# Designing a minibinder against a Cupriavidus response regulator

Our target is a response regulator transcription factor from Cupriavidus, possibly a single domain of it.

Target sequence: MRRILLLEDEIELREEMAAFLQKRQWQVLQVGNVAEFSSLGDQADIAVIDIMLPDGCGFDVIDALRRQWPHCGIVMLTALGSDHGKRQAFDSGADRYLVKPIKLLELDAILNDLSHRLAAASTVGLSKLESAALREASGR

Starting minibinder: PPSPAYERRMARLVRLHKRDPEAFEEILATFGEREFELASVVLARQRSKFLKEKVPDPEERVANLQRMKEAMHRKREQLRREQ

In silico complex, binder last:
Amino acid sequence: MRRILLLEDEIELREEMAAFLQKRQWQVLQVGNVAEFSSLGDQADIAVIDIMLPDGCGFDVIDALRRQWPHCGIVMLTALGSDHGKRQAFDSGADRYLVKPIKLLELDAILNDLSHRLAAASTVGLSKLESAALREASGR
Amino acid sequence: PPSPAYERRMARLVRLHKRDPEAFEEILATFGEREFELASVVLARQRSKFLKEKVPDPEERVANLQRMKEAMHRKREQLRREQ
Repeated sequence: MRRILLLEDEIELREEMAAFLQKRQWQVLQVGNVAEFSSLGDQADIAVIDIMLPDGCGFDVIDALRRQWPHCGIVMLTALGSDHGKRQAFDSGADRYLVKPIKLLELDAILNDLSHRLAAASTVGLSKLESAALREASGR
Repeated sequence: PPSPAYERRMARLVRLHKRDPEAFEEILATFGEREFELASVVLARQRSKFLKEKVPDPEERVANLQRMKEAMHRKREQLRREQ
């Protein structure tokens, strides 16, 4: 239900974010790179990914997530001043977008909102495209 | 292994980063490739110690980690462009 994939290459940052989310009752799958994600057998409900990954662009990760977990929500973290990346992230299928440095309480709020919207879309049988359009219209 | 004096210098730089991130980055900009490689290792160690000992709020620890990660990335890009 509340399973998060956290893809973050900096170990201390990843562990701190995971600890916060676990206290907020999220189940966190931690990976440091795309290769670790590609070999992961467990499915997540929402993925939190940094656009600047050590082995590639975060947009390639979005494509892989959509292929492997077509119903997974995607929250993309990006650097300040990345307005082009924000539009490109939504065009690539990201559901939410946060500018770094993130506030952990804001992340939790976005994850709760996205989780609720995904659950609602599943209950009423909305298609993935309709669900993405609905999420886009609601904003952050 | 880095000297104790170098470790202390990097510890001061970690504290500067939290207090004044722009001043931190100005100093970082002066590093050459060899110094940056060593500093990257030592700063990570000193940052971890500092955050554990002096920054109890997890929100502040995450913000600090993200700011330093972004600063180090910008420096890495600067060095790559200068090749």

The structures and outcomes we discuss are computed predictions rather than measurements, and real binding may differ.

## E70M

We begin on the binder's helix 4 with E70M. The original glutamate forms a salt bridge with target K100, but also sits near the negatively charged target D50.

Seemingly, this variant's predicted affinity is higher than that of the starting design. M70 rests against target M52, A79 and K100, and binder K69 gains contact with M52. Trading charge repulsion for nonpolar packing probably outweighs the lost salt bridge. We keep E70M, and this design becomes the reference, the one we build on and compare against.

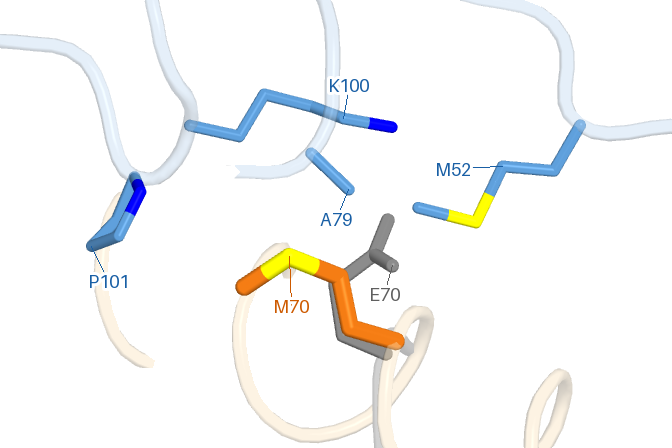
E70M beside target M52, A79, K100 and P101, with the old side chain gray, the new one orange and target residues blue. In every panel, a dashed line is a polar contact in that particular model; the description keeps to bonds found in a majority of the models.

## Y6F

Over on helix 1, Y6F removes the hydroxyl from a tyrosine that has no lasting contact with the target.

Under Y6F, predicted affinity holds steady. The phenylalanine also stays clear of the target, which is presumably why the hydroxyl matters so little. We keep Y6.

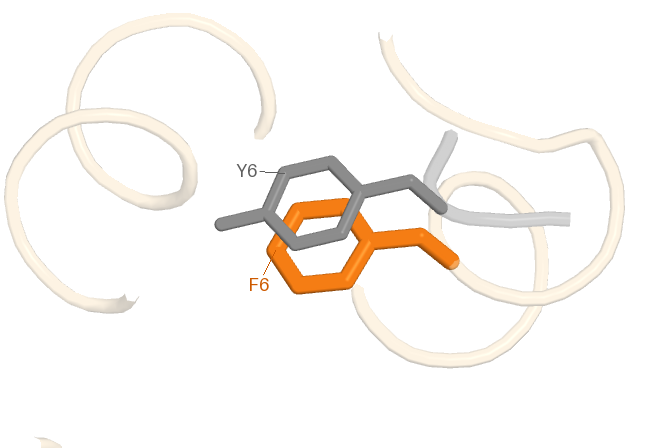
Y6F, with no target residue near enough to show.

## S40R

S40R puts a long, positive side chain on helix 3, where the serine does not consistently touch the target.

As for S40R, modelled binding is unaffected. The arginine finds no steady partner either. Elsewhere, binder R67 settles against target P101, with no evident benefit, and the reference stands.

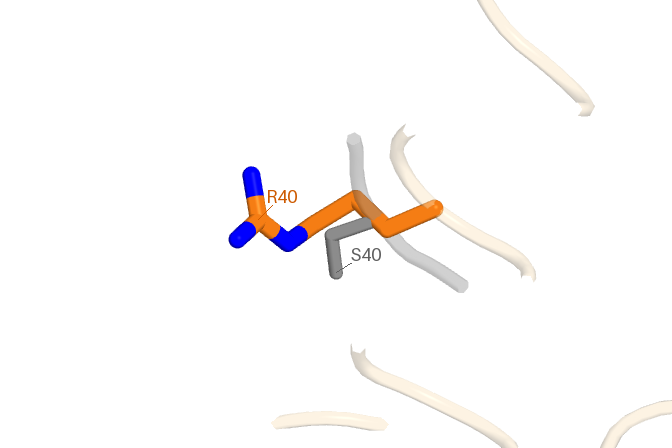
S40R, with no target residue within drawing distance.

## L65Y

Back on helix 4, L65Y puts an aromatic ring in place of a leucine that lies against target E12 and L13.

In the presence of L65Y, predicted binding appears unchanged. The tyrosine keeps those neighbours and reaches target E16, while binder R67 meets target P101. However, binder R47 loses its salt bridge to target E12, binder S48 trades its hydrogen bond to E12 for simple contact, and binder K69 leaves target M52. The gains and losses may cancel. We stay with leucine.

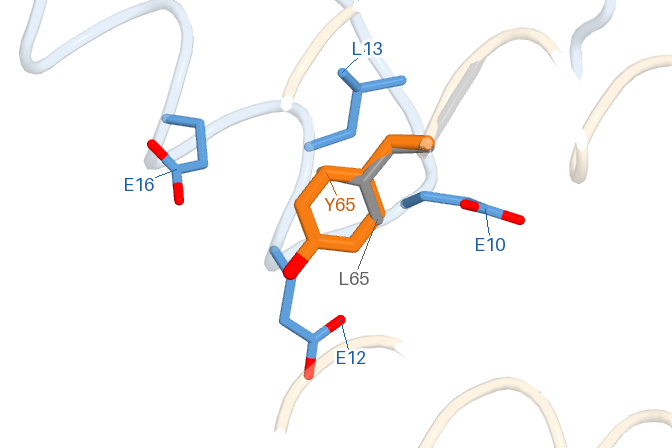
L65Y with target E10, E12, L13 and E16.

## K69R

K69R exchanges one positive residue for another on helix 4. The lysine forms salt bridges with target E8 and D9, donates a hydrogen bond to the backbone of target D50, and touches target M52.

This variant's predicted affinity is far lower than the reference's. The arginine pairs with E8, D9 and D50 and still touches M52, but it brings its charge close to target K100. That repulsion, together with a bulkier head group, may make it a poor fit for this acidic site. Lysine stays.

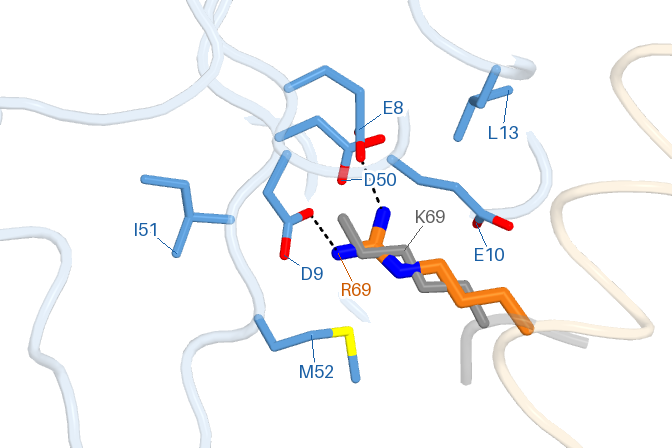
K69R among target E8, D9, E10, D50 and M52.

## K69M

K69M puts an uncharged side chain of similar length in place of that same lysine, with its links to target E8, D9, D50 and M52.

Under K69M, expected affinity goes down sharply. The prediction cannot place the binder reliably, so we have no new contacts to read. A likely reason is that methionine offers the clustered acidic groups no countercharge. We again retain K69.

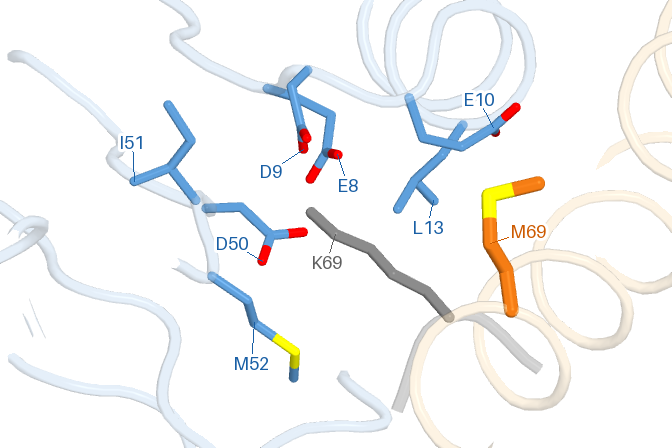
K69M overlaid on the reference's pose, near target E8, D9, E10, D50 and M52.

## A63I

A63I enlarges a helix 4 alanine that only grazes target P101.

With A63I, computed binding improves. The isoleucine packs against the proline ring, and that added nonpolar contact plausibly explains the gain. Elsewhere, binder K69 gains a hydrogen bond to the backbone of target M52, while binder V62 loses contact with target L13. The reference now carries both E70M and A63I.

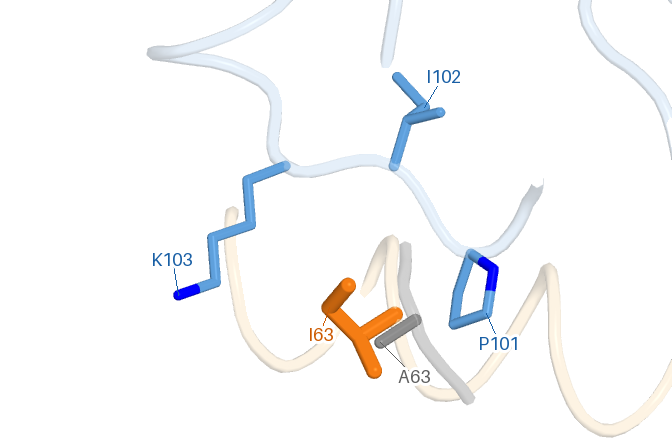
A63I beside target P101, I102 and K103.

## R67A

One helical turn along, R67A shortens an arginine that just brushes target P101.

In the presence of R67A, predicted binding appears diminished. The alanine has no stable contact with the target, although binder Q66 picks up packing against target I102. So faint a lost contact does not readily explain the decline. We keep R67.

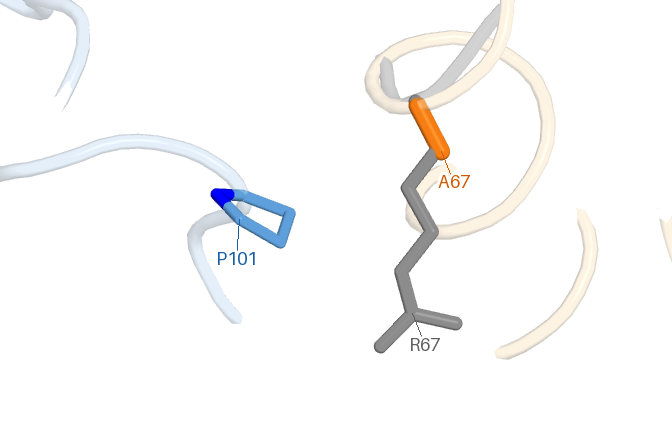
R67A near target P101.

## V62W

V62W brings the largest side chain to a helix 4 position where valine nestles against target E16 and L104.

Compared with the reference, this variant has a much lower predicted affinity. Yet the tryptophan touches target L13, M17, K103 and L104 and hydrogen-bonds to the backbone of target I102, while binder K69 reaches L13. The added contacts do not account for the result. Perhaps the ring is too bulky to let the helix seat comfortably. Valine remains.

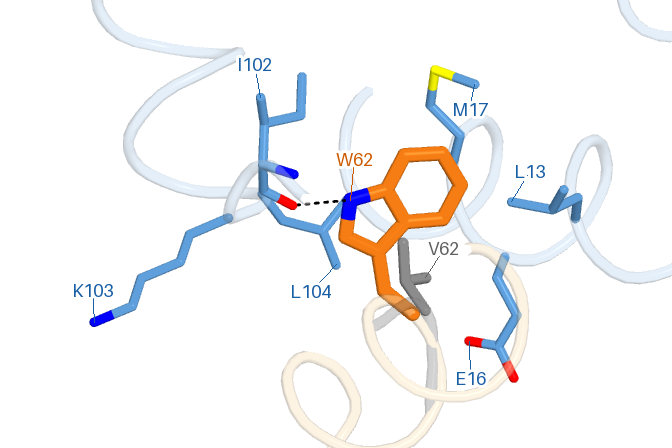
V62W among target L13, E16, M17, I102, K103 and L104.

## K69R alongside A63I

We return to K69R, now in the reference containing I63. Here the lysine forms salt bridges with target E8, D9 and D50, leans on E10, and hydrogen-bonds to the backbone of M52.

Under this replacement, modelled affinity goes down. Arginine keeps the salt bridges, but its hold on M52 becomes packing alone, and it again approaches target K100. Binder R47 loses its salt bridge to target E10, while binder V62 and Q66 gain contact with target L13 and I102, respectively. Together, the variants at position 69 suggest that the site needs lysine's shape as well as its charge, and K69 stays.

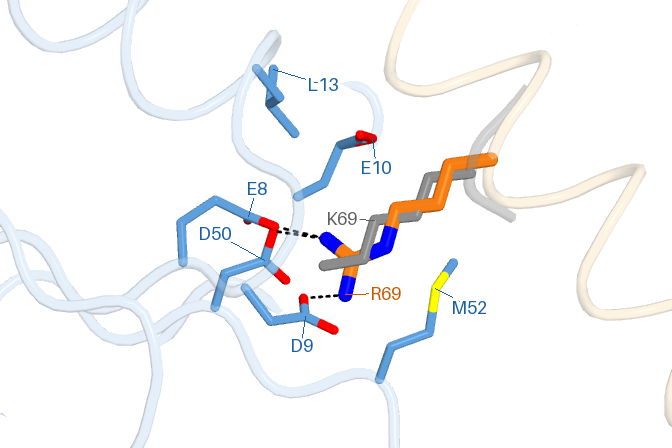
K69R with target E8, D9, E10, L13, D50 and M52.

## I63V

I63V trims a carbon from the helix 4 isoleucine that rests on target P101.

On the matter of I63V, predicted binding is unaffected. Valine still covers P101 and also touches target K103. Binder Q66 gains packing with target I102, and binder K69 loses its hydrogen bond to target M52. Either branched, nonpolar residue seems sufficient here, and the reference keeps I63.

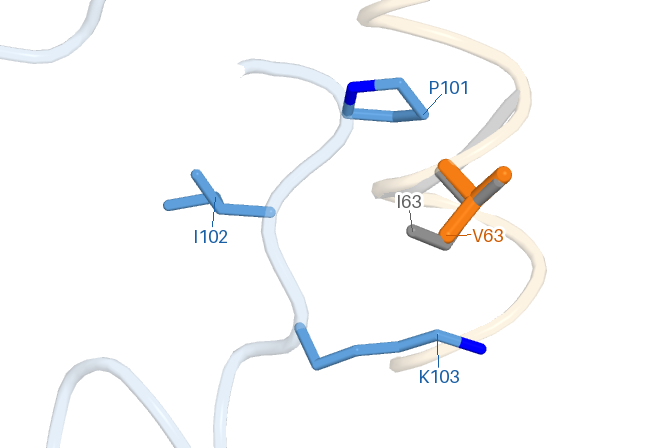
I63V beside target P101, I102 and K103.

## R61P

R61P places proline in helix 4, where the arginine lies along target E16 and forms a salt bridge with it.

With R61P present, computed binding appears greatly diminished, and no dependable bound arrangement emerges. Proline removes the charge and also lacks the backbone hydrogen that a helix relies on. Either could be responsible, and this variant cannot separate them. We retain R61.

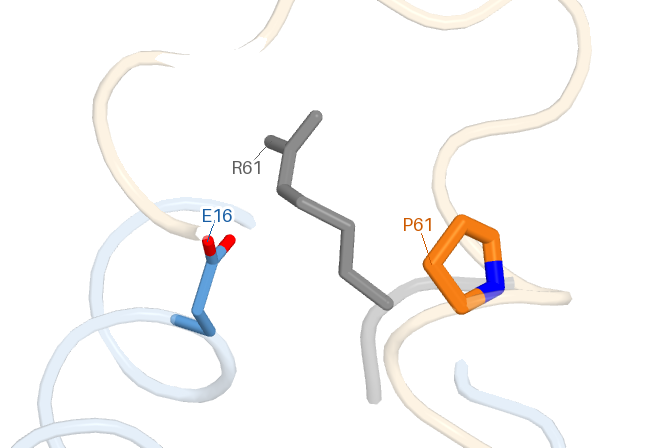
R61P superimposed on the reference's pose, beside target E16.

## S48N

On helix 3, S48N substitutes an amide for a serine hydroxyl that hydrogen-bonds to target E12.

This variant's predicted affinity seems about the same as the reference's. Asparagine touches E12 without the hydrogen bond, and binder R47 loses its salt bridge to E12. Those particular bonds therefore look dispensable, at least with a polar residue here. S48 stays.

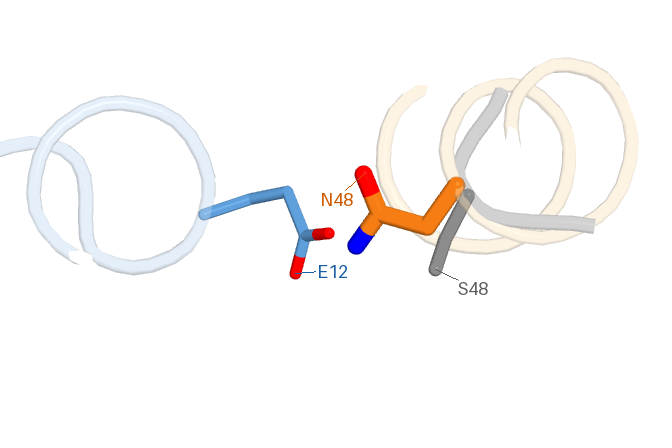
S48N next to target E12.

## Q66L

Q66L makes a helix 4 position nonpolar. The glutamine sits against target L13 and P101 and hydrogen-bonds to the backbone of target I102.

Under Q66L, expected affinity falls steeply, and the binder's placement becomes uncertain. Leucine cannot supply that hydrogen bond, so it may leave a target backbone group covered but unpartnered. We keep the glutamine.

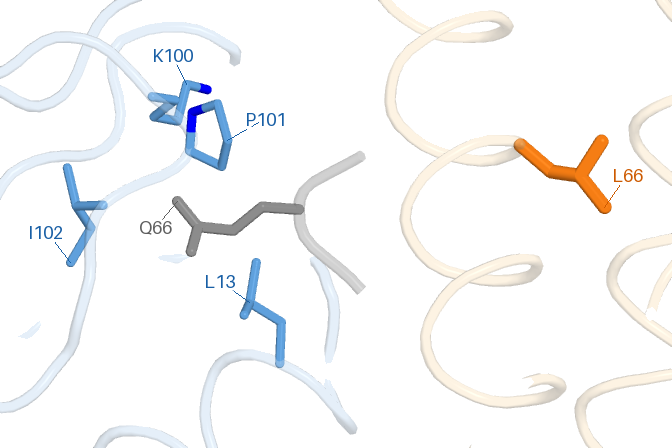
Q66L laid over the reference's pose, with target L13, K100, P101 and I102.

## E59R

E59R reverses a charge early in helix 4. The glutamate contacts target K103 and L104 and accepts hydrogen bonds from the backbone of target L104 and L105.

As for E59R, modelled binding is essentially unchanged. Arginine gives up those hydrogen bonds and lies against target F20, L104 and L105, which may compensate. Binder Q66 adds packing with target I102, while binder K69 loses its hydrogen bond to target M52. The reference retains E59.

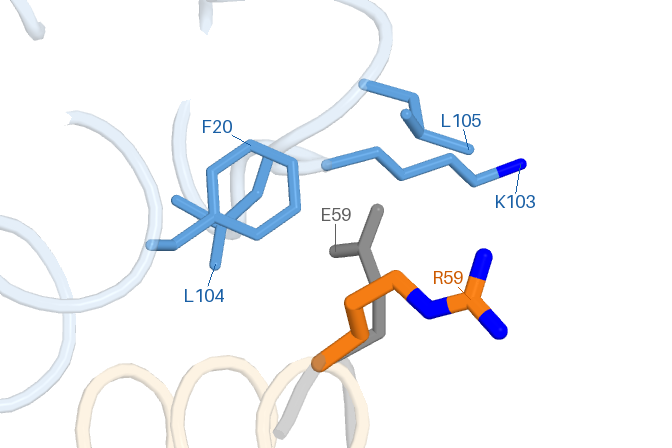
E59R with target F20, K103, L104 and L105.

## S48L

S48L puts leucine in place of the helix 3 serine that hydrogen-bonds to target E12.

In the presence of S48L, predicted binding appears weakened. Leucine presses against E12, and binder Q66 gains packing with target I102. Remember that asparagine loses the same hydrogen bond without penalty, so the likelier problem is a greasy side chain beside a charged group. We keep serine.

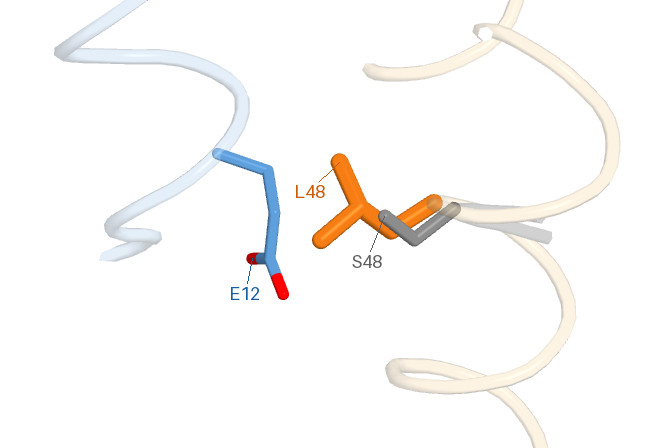
S48L next to target E12.

## The design with E70M and A63I

The best design overall carries E70M and A63I. It is predicted to bind far better than the starting design, and its interface is modelled with confidence.

Final sequence: PPSPAYERRMARLVRLHKRDPEAFEEILATFGEREFELASVVLARQRSKFLKEKVPDPEERVINLQRMKMAMHRKREQLRREQ

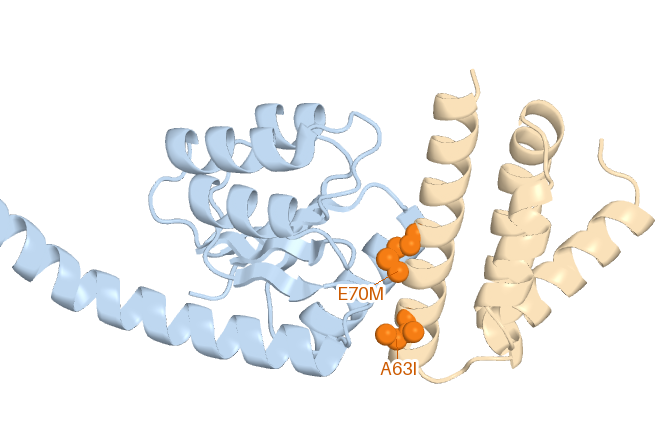
The whole final complex, with the target pale blue, the binder pale orange, and the side chains from E70M and A63I as orange spheres.

## What this target wants from a binder

The predictions favor an interface carried by helix 4. Its key polar residues are lysine at 69, facing target E8, D9 and D50, and glutamine at 66, reaching the backbone of target I102. Around them, the favored packing comes from methionine at 70 against target M52, A79 and K100, isoleucine or valine at 63 on target P101, and a compact valine at 62. Binder R61, paired with target E16, is worth keeping, as is R67, although its role is unclear.

There is more latitude at binder position 59, which accepts glutamate or arginine, at 65, which accepts leucine or tyrosine, and at 48, which accepts the polar serine or asparagine. Binder R47 and H73 also touch the target, but no replacement tests them.

The predictions advise against arginine or methionine at 69, leucine at 66 or 48, tryptophan at 62, proline at 61 and alanine at 67. They favor side chains that match their site in size and chemistry, even over those that touch more of the target.